# How a nanobody grips a strand and helix of a UPF0033 domain protein

The surface covered here is a strand and a neighbouring helix on a UPF0033 domain-containing protein from Betaproteobacteria. The strand offers acidic side chains and exposed backbone, the helix offers basic ones, and hydrophobic residues sit among them. The binder is a nanobody, numbered sequentially along its chain. Everything here is computed: no binder was made or tested, and both the structures and the binding effects are predictions.

Target sequence: MSEPHSDETLDVIGLNCPMPILRAKKALAAMEAGKILKVLATDKNAPDDFAAFCRQTGHQLLQVHNGEDGVMQMWVKHR

Starting nanobody: QVQLQESGGGLVQAGGSLRLSCAASERLDSNYAVGWFRQAPGREREFLAQISWGTGYRYYAESVKDRTTISRDNAKNTVYLEMNNLNADDTGIYFCAATLYGFIGKESRFAYWGQGTQVTVSS

Modelled complex:
Amino acid sequence: MSEPHSDETLDVIGLNCPMPILRAKKALAAMEAGKILKVLATDKNAPDDFAAFCRQTGHQLLQVHNGEDGVMQMWVKHR
Amino acid sequence: QVQLQESGGGLVQAGGSLRLSCAASERLDSNYAVGWFRQAPGREREFLAQISWGTGYRYYAESVKDRTTISRDNAKNTVYLEMNNLNADDTGIYFCAATLYGFIGKESRFAYWGQGTQVTVSS
């Protein structure tokens, strides 16, 4: 099972709300439209927070994958 | 204002190993990651490995992960890169670099760079 393409990866492991969103927002602001950010997180709220963030900003949450090690992977496409 | 200094480069025999050190000029907090890139003559700079200062999570480029280890010594404010089974393609300038904000492996996101140390692999 192969993972989706990503253009950059962001490590927010160990950070809790609101830090994962704030770091992702900063990363996305320096990326071109259509580029995909892969986010690595451990905050259990992260998938819901990113879904809401993408709805509010127009970015697209392509996929969420819960890893065996407790690390969640999220792919966010810049609008 | 973090300054980085690499050491440990030089001439090594094919099949041998290298161990590089990167000393940071000041204590790093948990928001930093420190990593290594290299540049062979005529090629773009290539990500090798990085370590997150706060969590100790390690990230490796797929092309080198089987023979590469990154580690740190917090007391010495130093990051190490070990690479085994060297060949001529490993010849190049090895750079230590640091980033904030959680970026992984993207050269343009690394804000602080050492001067680089030459590694030459002879047959």
């Amino acid at each position: 099972m192969s993972e989706p393409h990503s253009d950059e990866t962001l490590d927010v492991i160990g950070l809790n709300c609101p830090m994962p969103i704030l770091r992702a927002k900063k990363a996305l602001a320096a990326m071109e439209a259509g580029k995909i950010l892969k986010v690595l997180a451990t905050d259990k709220n992260a998938p819901d927070d990113f879904a809401a963030f993408c709805r509010q900003t127009g970015h697209q949450l392509l996929q969420v994958h819960n890893g065996e090690d407790g690390v969640m992977q999220m792919w966010v496409k810049h609008r | 204002q973090v300054q980085l200094q690499e050491s440990g480069g030089g001439l090594v025999q094919a099949g041998g190993s290298l161990r590089l050190s990167c000393a940071a000029s000041e204590r790093l907090d948990s928001n930093y990651a420190v990593g290594w890139f290299r540049q062979a003559p005529g090629r773009e700079r290539e990500f090798l490995a990085q370590i997150s200062w706060g969590t100790g999570y390690r990230y490796y480029a797929e092309s080198v992960k089987d023979r590469t280890t990154i580690s740190r010594d917090n007391a010495k404010n130093t990051v190490y890169l070990e690479m085994n089974n060297l060949n001529a393609d490993d010849t190049g300038i090895y750079f230590c670099a640091a980033t904030l904000y959680g970026f992984i492996g993207k050269e343009s996101r690394f804000a602080y760079w050492g001067q680089g140390t030459q590694v030459t692999v002879s047959s």

In the starting model, CDR3 does most of the work. Gly102 and Ile104 pair backbone to backbone with target Asp11 and Thr9, Phe103 packs on Leu10 and Ala27, and Arg109 forms a salt bridge with Glu8. Tyr101 lies against Arg23 and Lys26, and Lys106 against Glu8. From CDR2, Ser52 and Tyr59 hydrogen-bond to Asp11 while Tyr57 packs on Ile13. Asn31 in CDR1 hydrogen-bonds to Arg23.

## The centre of CDR3 and the edge of CDR2

The first variant is Gly102→Val/Phe103→Leu. Gly102 pairs through its backbone with Asp11, and Phe103 fills the space over Leu10 and Ala27. Predicted affinity goes down, by a large margin, and the parent stays as it was. The model cannot place either new side chain reliably. Leucine offers less surface than phenylalanine, which may contribute, but the two mutations cannot be separated.

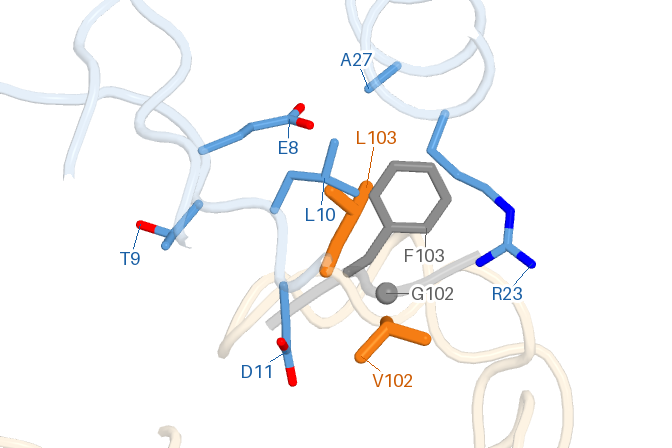
Close-up of Gly102→Val/Phe103→Leu, with old side chains gray, new ones orange and target residues blue, including Leu10, Asp11 and Ala27. Dashes in these pictures mark polar contacts in a single prediction; a bond that most other predictions lack is treated as absent in the text.

Next comes Tyr57→Leu in CDR2, where the tyrosine packs on Ile13 of the target. What this mutation does to predicted binding, relative to the parent, is improve it, so Leu57 is carried forward. The leucine still packs on Ile13. An aliphatic side chain probably suits this hydrophobic neighbour well, though the contact itself looks much the same.

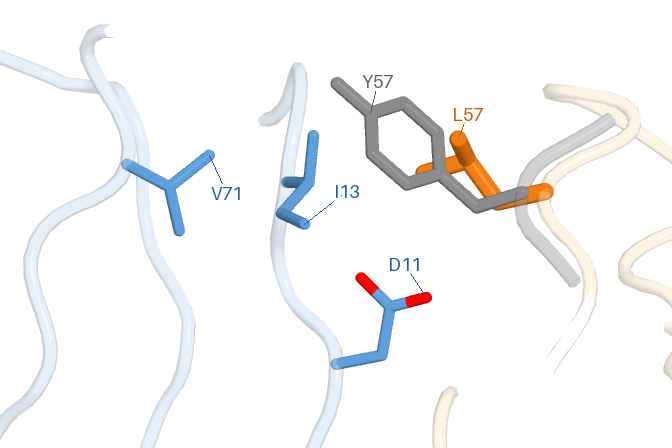
Close-up of Tyr57→Leu, with target residues Asp11, Ile13 and Val71.

## Facing Arg23 and Glu8

Asn31→Ile/Arg109→His alters two polar contacts at once: the hydrogen bond from Asn31 to Arg23, and Arg109's salt bridge with Glu8 and hydrogen bond to the backbone of Ala27. The variant is predicted to be a far worse binder than the parent, which is kept. Neither replacement settles into a dependable position. Isoleucine's side chain cannot hydrogen-bond, and histidine carries a weaker positive charge than arginine; either could matter, and the pair leaves the shares unknown.

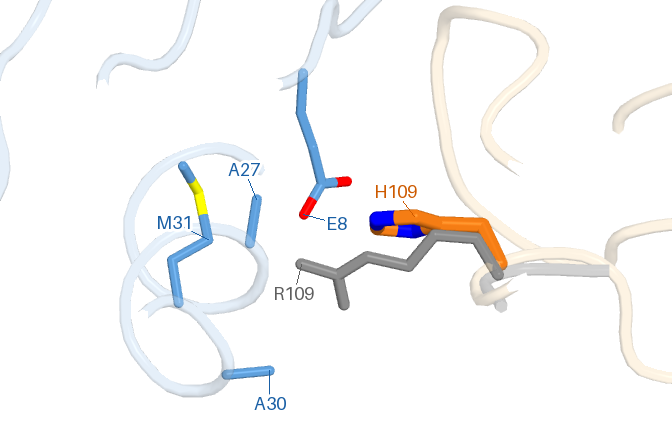
Close-up of Arg109→His, the variant laid onto the earlier design's pose, with target residues Glu8, Ala27, Ala30 and Met31.

Tyr101→Leu replaces the CDR3 tyrosine that packs on Arg23. Should it be adopted, the target is expected to be held much more weakly, so Tyr101 remains. The leucine shifts to Lys26, while Phe103 leaves Leu10 for Glu8, and Arg109 exchanges the backbone of Ala27 for that of Ala30 and packs there too. A plain aliphatic side chain is probably a poor partner for these basic residues.

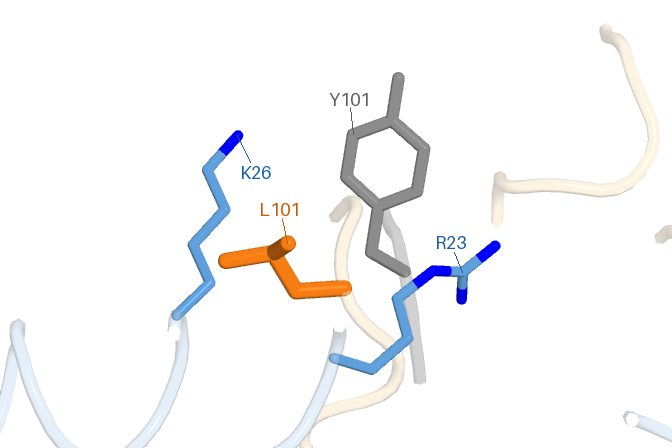
Close-up of Tyr101→Leu, with target residues Arg23 and Lys26.

The same position changes again in Tyr101→Asp/Ile104→Val. Tyr101 still packs on Arg23; Ile104 pairs with the backbone of Thr9 and packs on Thr9 and Asp11. The pair is, by prediction, a gain for binding, and both mutations are carried forward. Asp101 forms salt bridges with Arg23 and Lys26, whereas Val104 keeps the backbone pairing and packs on Thr9 alone. The new opposite charges are the likelier source of the gain, but the pair does not prove it.

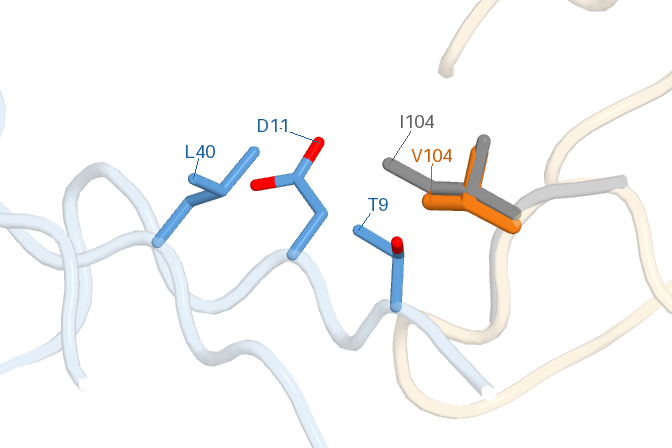
Close-up of Ile104→Val, with target residues Thr9, Asp11 and Leu40.

## Along the helix

Phe103→Trp enlarges the aromatic side chain resting on Leu10 and Ala27. For binding to the target, it is predicted to be beneficial, and Trp103 joins the parent. The tryptophan now packs on Glu8, Ala27 and Met31, and Arg109 hydrogen-bonds to the backbone of Ala30 instead of Ala27. Its larger aromatic surface probably explains the improvement.

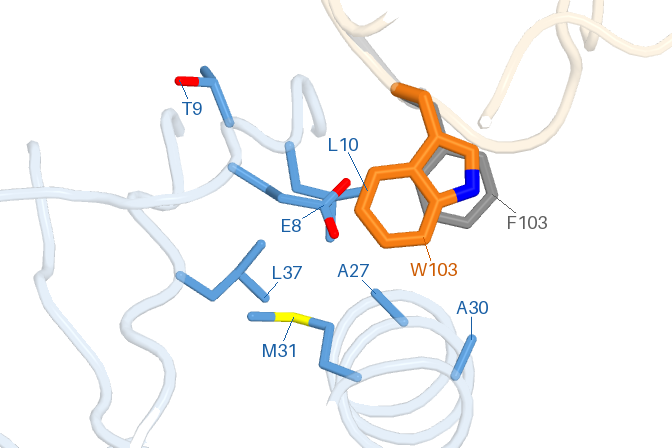
Close-up of Phe103→Trp, with target residues including Glu8, Leu10, Ala27 and Met31.

Asp101→Thr tests the aspartate by itself. In the current parent it packs on Arg23 and forms a salt bridge with Lys26. Predicted affinity drops sharply, and Asp101 stays. The threonine makes only slight contact with Leu10 and Arg23. The loss of negative charge beside two basic residues is the likely reason.

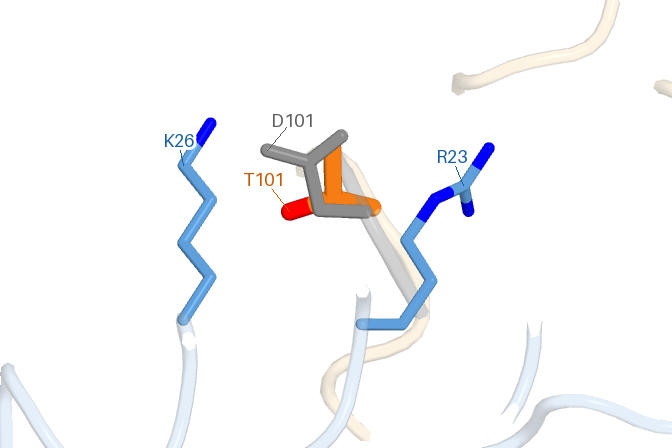
Close-up of Asp101→Thr, with target residues Arg23 and Lys26.

Arg109→Trp removes the residue that bridges to Glu8 and hydrogen-bonds to the backbone of Ala30. The mutation's modelled effect on binding, relative to the parent, is to reduce it greatly, and the arginine is retained. Trp109 packs on Lys26 and Ala27, and Trp103 gains a hydrogen bond to Glu8 and packing on Ala30. Elsewhere, Asn31 loses Arg23, Tyr59 loses Leu40 and Lys106 loses Glu8. The new packing apparently does not repay the lost charge pairing.

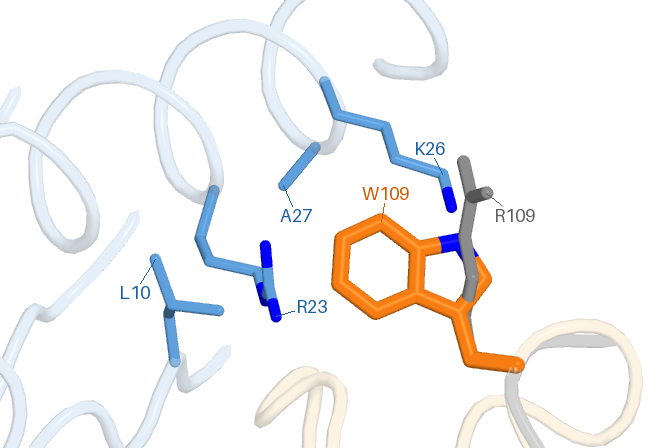
Close-up of Arg109→Trp, the old binder laid onto the new pose, with target residues Leu10, Arg23, Lys26 and Ala27.

## Around Asp11 and Ile13

Tyr59→Asp changes a CDR2 residue that hydrogen-bonds to Asp11 and packs on both Asp11 and Leu40. The variant is predicted to be a much worse binder than the parent, so Tyr59 stays. The model gives no trustworthy position for the aspartate. A negative charge close to Asp11 is likely to be unwelcome.

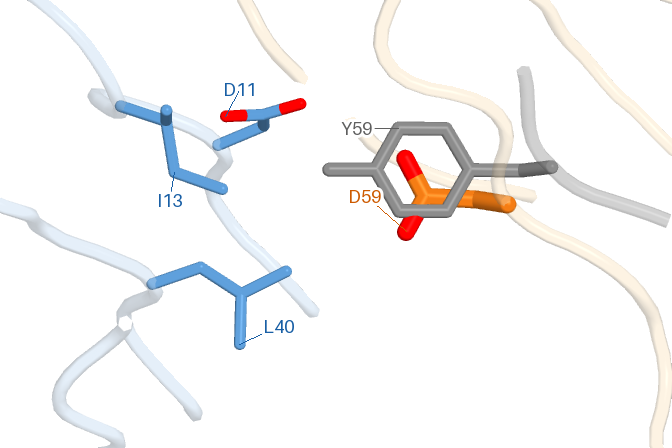
Close-up of Tyr59→Asp, with target residues Asp11, Ile13 and Leu40.

Gly102→Arg puts a long, charged side chain on the glycine that pairs with the backbone of Asp11. Should it be adopted, the target is expected to be held more weakly, and the parent is unchanged. The backbone pairing survives, and the arginine adds a side-chain hydrogen bond to the backbone of Asp11 and packing on Asp11 and Leu15. It also brings a positive charge close to Arg23, a likely cost that these extra contacts do not cover.

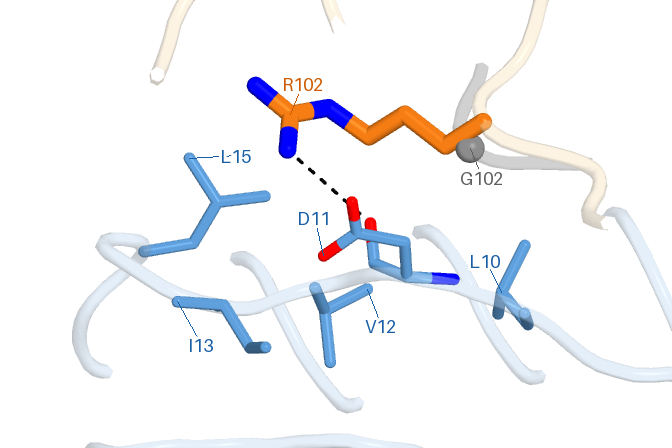
Close-up of Gly102→Arg, with target residues including Asp11, Ile13 and Leu15.

Thr55→Asp alters a CDR2 residue that only grazes Ile13. The mutation is, by prediction, a heavy loss for binding, and Thr55 is kept. The aspartate has no reliable placement. So slight an original contact does not explain so large a drop.

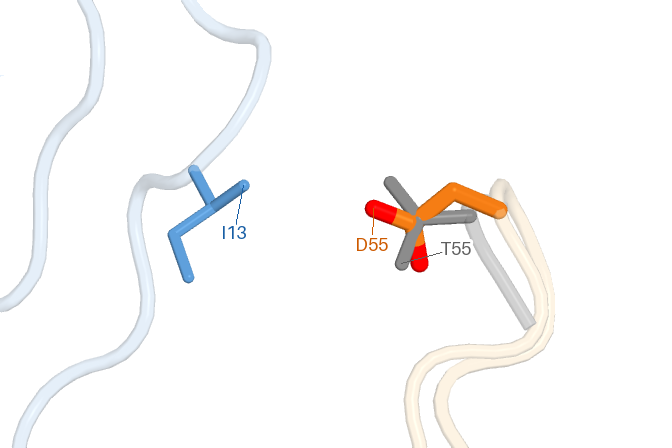
Close-up of Thr55→Asp, the variant laid onto the earlier design's pose, with target residue Ile13.

## Glu8, Thr9 and their neighbours

Lys106→Pro replaces the CDR3 lysine that packs on Glu8. For binding to the target, it is predicted to be detrimental, and the lysine remains. Only a faint contact with Glu8 is left. Proline has no positive charge to set against that acid, which probably accounts for the loss.

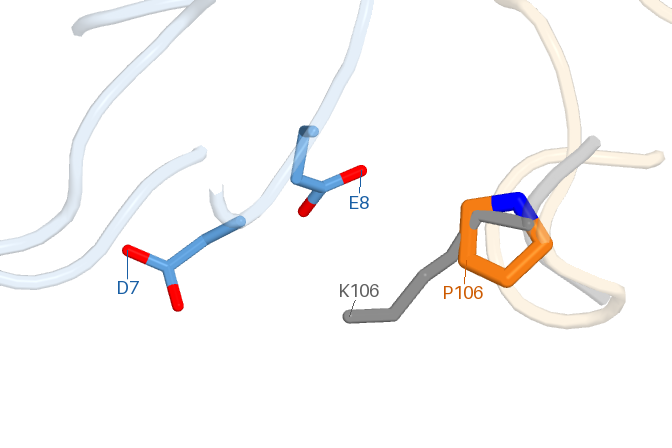
Close-up of Lys106→Pro, with target residues Asp7 and Glu8.

Thr55→Val returns to the CDR2 threonine near Ile13, swapping its hydroxyl for a methyl group at similar size. Predicted affinity falls steeply, and Thr55 is again retained. The valine holds no lasting contact with the target. Losing the hydroxyl may matter, but the contacts do not show how.

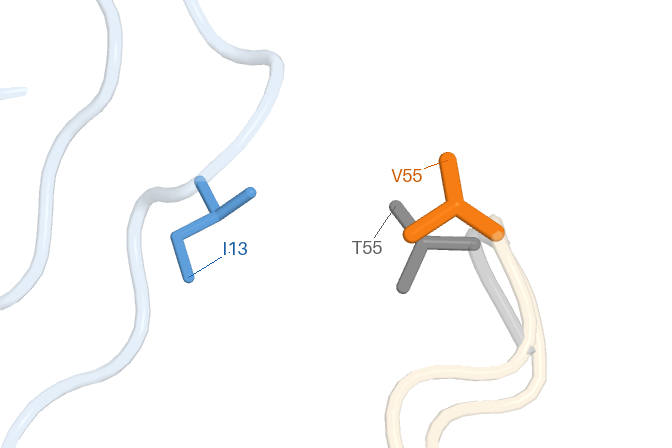
Close-up of Thr55→Val, with target residue Ile13.

Val104→Gln/Arg109→His touches both the residue paired with the backbone of Thr9 and the arginine bridging to Glu8. Relative to the parent, this variant's predicted binding is greatly reduced, so neither mutation is kept. Both new side chains are poorly defined in the model. The weaker charge of histidine may contribute, but the effect of glutamine cannot be told apart from it.

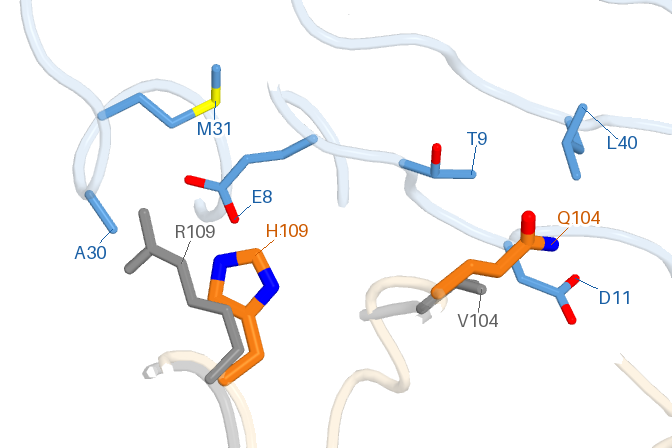
Close-up of Val104→Gln/Arg109→His, the variant laid onto the earlier design's pose, with target residues including Glu8, Thr9 and Ala30.

Asn31→Phe/Tyr59→Ile replaces two hydrogen-bonding residues, Asn31 facing Arg23 and Tyr59 facing Asp11 and Leu40. The variant is predicted to be a far poorer binder than the parent, which stands. Neither new side chain has a dependable position. Both replacements lack a polar group to renew those hydrogen bonds, a plausible reason that still leaves their shares unresolved.

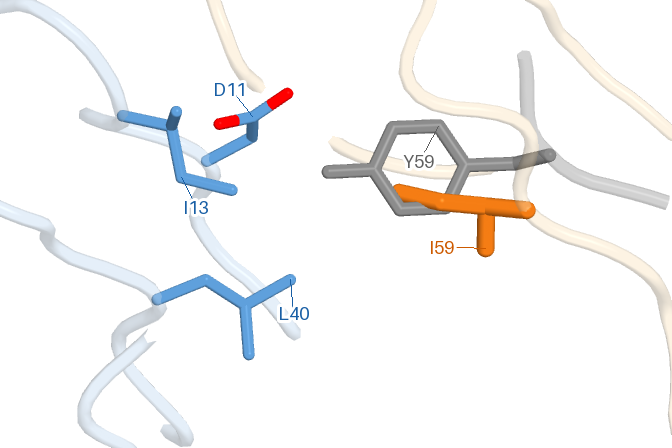
Close-up of Tyr59→Ile, with target residues Asp11, Ile13 and Leu40.

Gly102→Val/Val104→Ser changes the two CDR3 residues whose backbones pair with Asp11 and Thr9. Should the pair be adopted, the target is expected to be held far more weakly, and the parent is left intact. The model cannot fix either residue in place. Bulk at 102 and a smaller, polar side chain at 104 may both disturb the strand contact, but neither can be blamed alone.

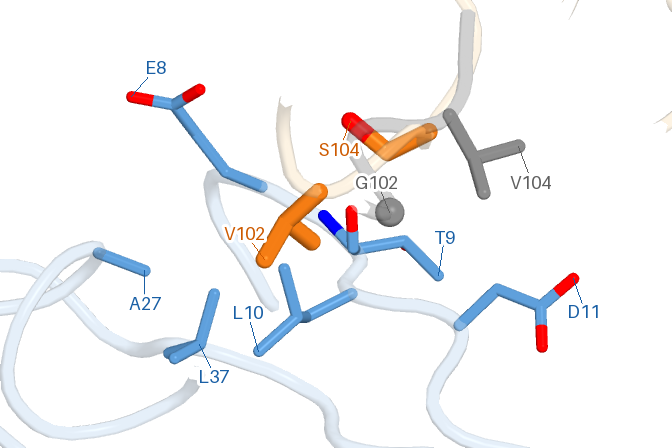
Close-up of Gly102→Val/Val104→Ser, the variant laid onto the earlier design's pose, with target residues including Thr9, Asp11 and Ala27.

## The complete interface

The best design therefore carries Tyr57→Leu, Tyr101→Asp, Phe103→Trp and Ile104→Val. It is predicted to bind far better than the starting nanobody, and its interface is modelled with confidence.

Final nanobody: QVQLQESGGGLVQAGGSLRLSCAASERLDSNYAVGWFRQAPGREREFLAQISWGTGLRYYAESVKDRTTISRDNAKNTVYLEMNNLNADDTGIYFCAATLDGWVGKESRFAYWGQGTQVTVSS

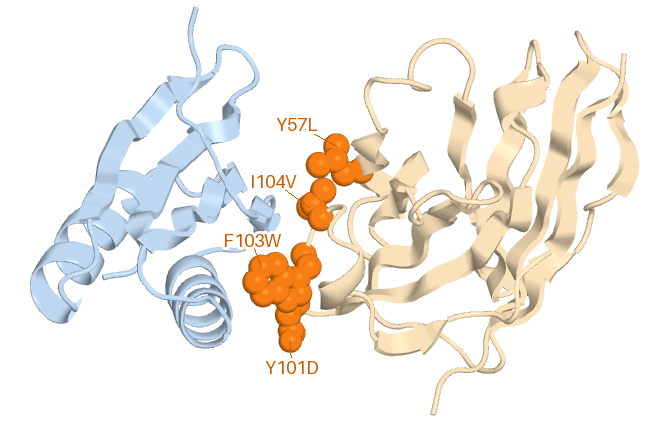
The whole final complex, target pale blue and binder pale orange, with the side chains that differ from the start as orange spheres.

## What this target wants from a binder

The predictions favor a CDR3 that lies along the target strand, with the backbones of residues 102 and 104 pairing with Asp11 and Thr9. Position 102 is best left as glycine: arginine loses on its own, and valine loses in both pairs that contain it. At 104, a small hydrophobic residue such as valine is compatible with the best design, while glutamine and serine appear only in losing pairs.

Charge should complement the target. An acid at 101 suits Arg23 and Lys26, and replacing it with threonine is costly. Arginine at 109 and lysine at 106 suit Glu8; tryptophan at 109 and proline at 106 each lose alone, while histidine at 109 has been tried only in pairs. At 103, a broad aromatic is favored, with tryptophan ahead of phenylalanine.

In CDR2, leucine at 57 suits Ile13, and tyrosine at 59 serves Asp11 and Leu40 through both its polar and its aromatic character. An acid at 59 is best avoided. Thr55 should be left alone, although its contacts do not say why. Asn31 is worth keeping for its hydrogen bond to Arg23, with less certainty, because it has been changed only alongside other residues.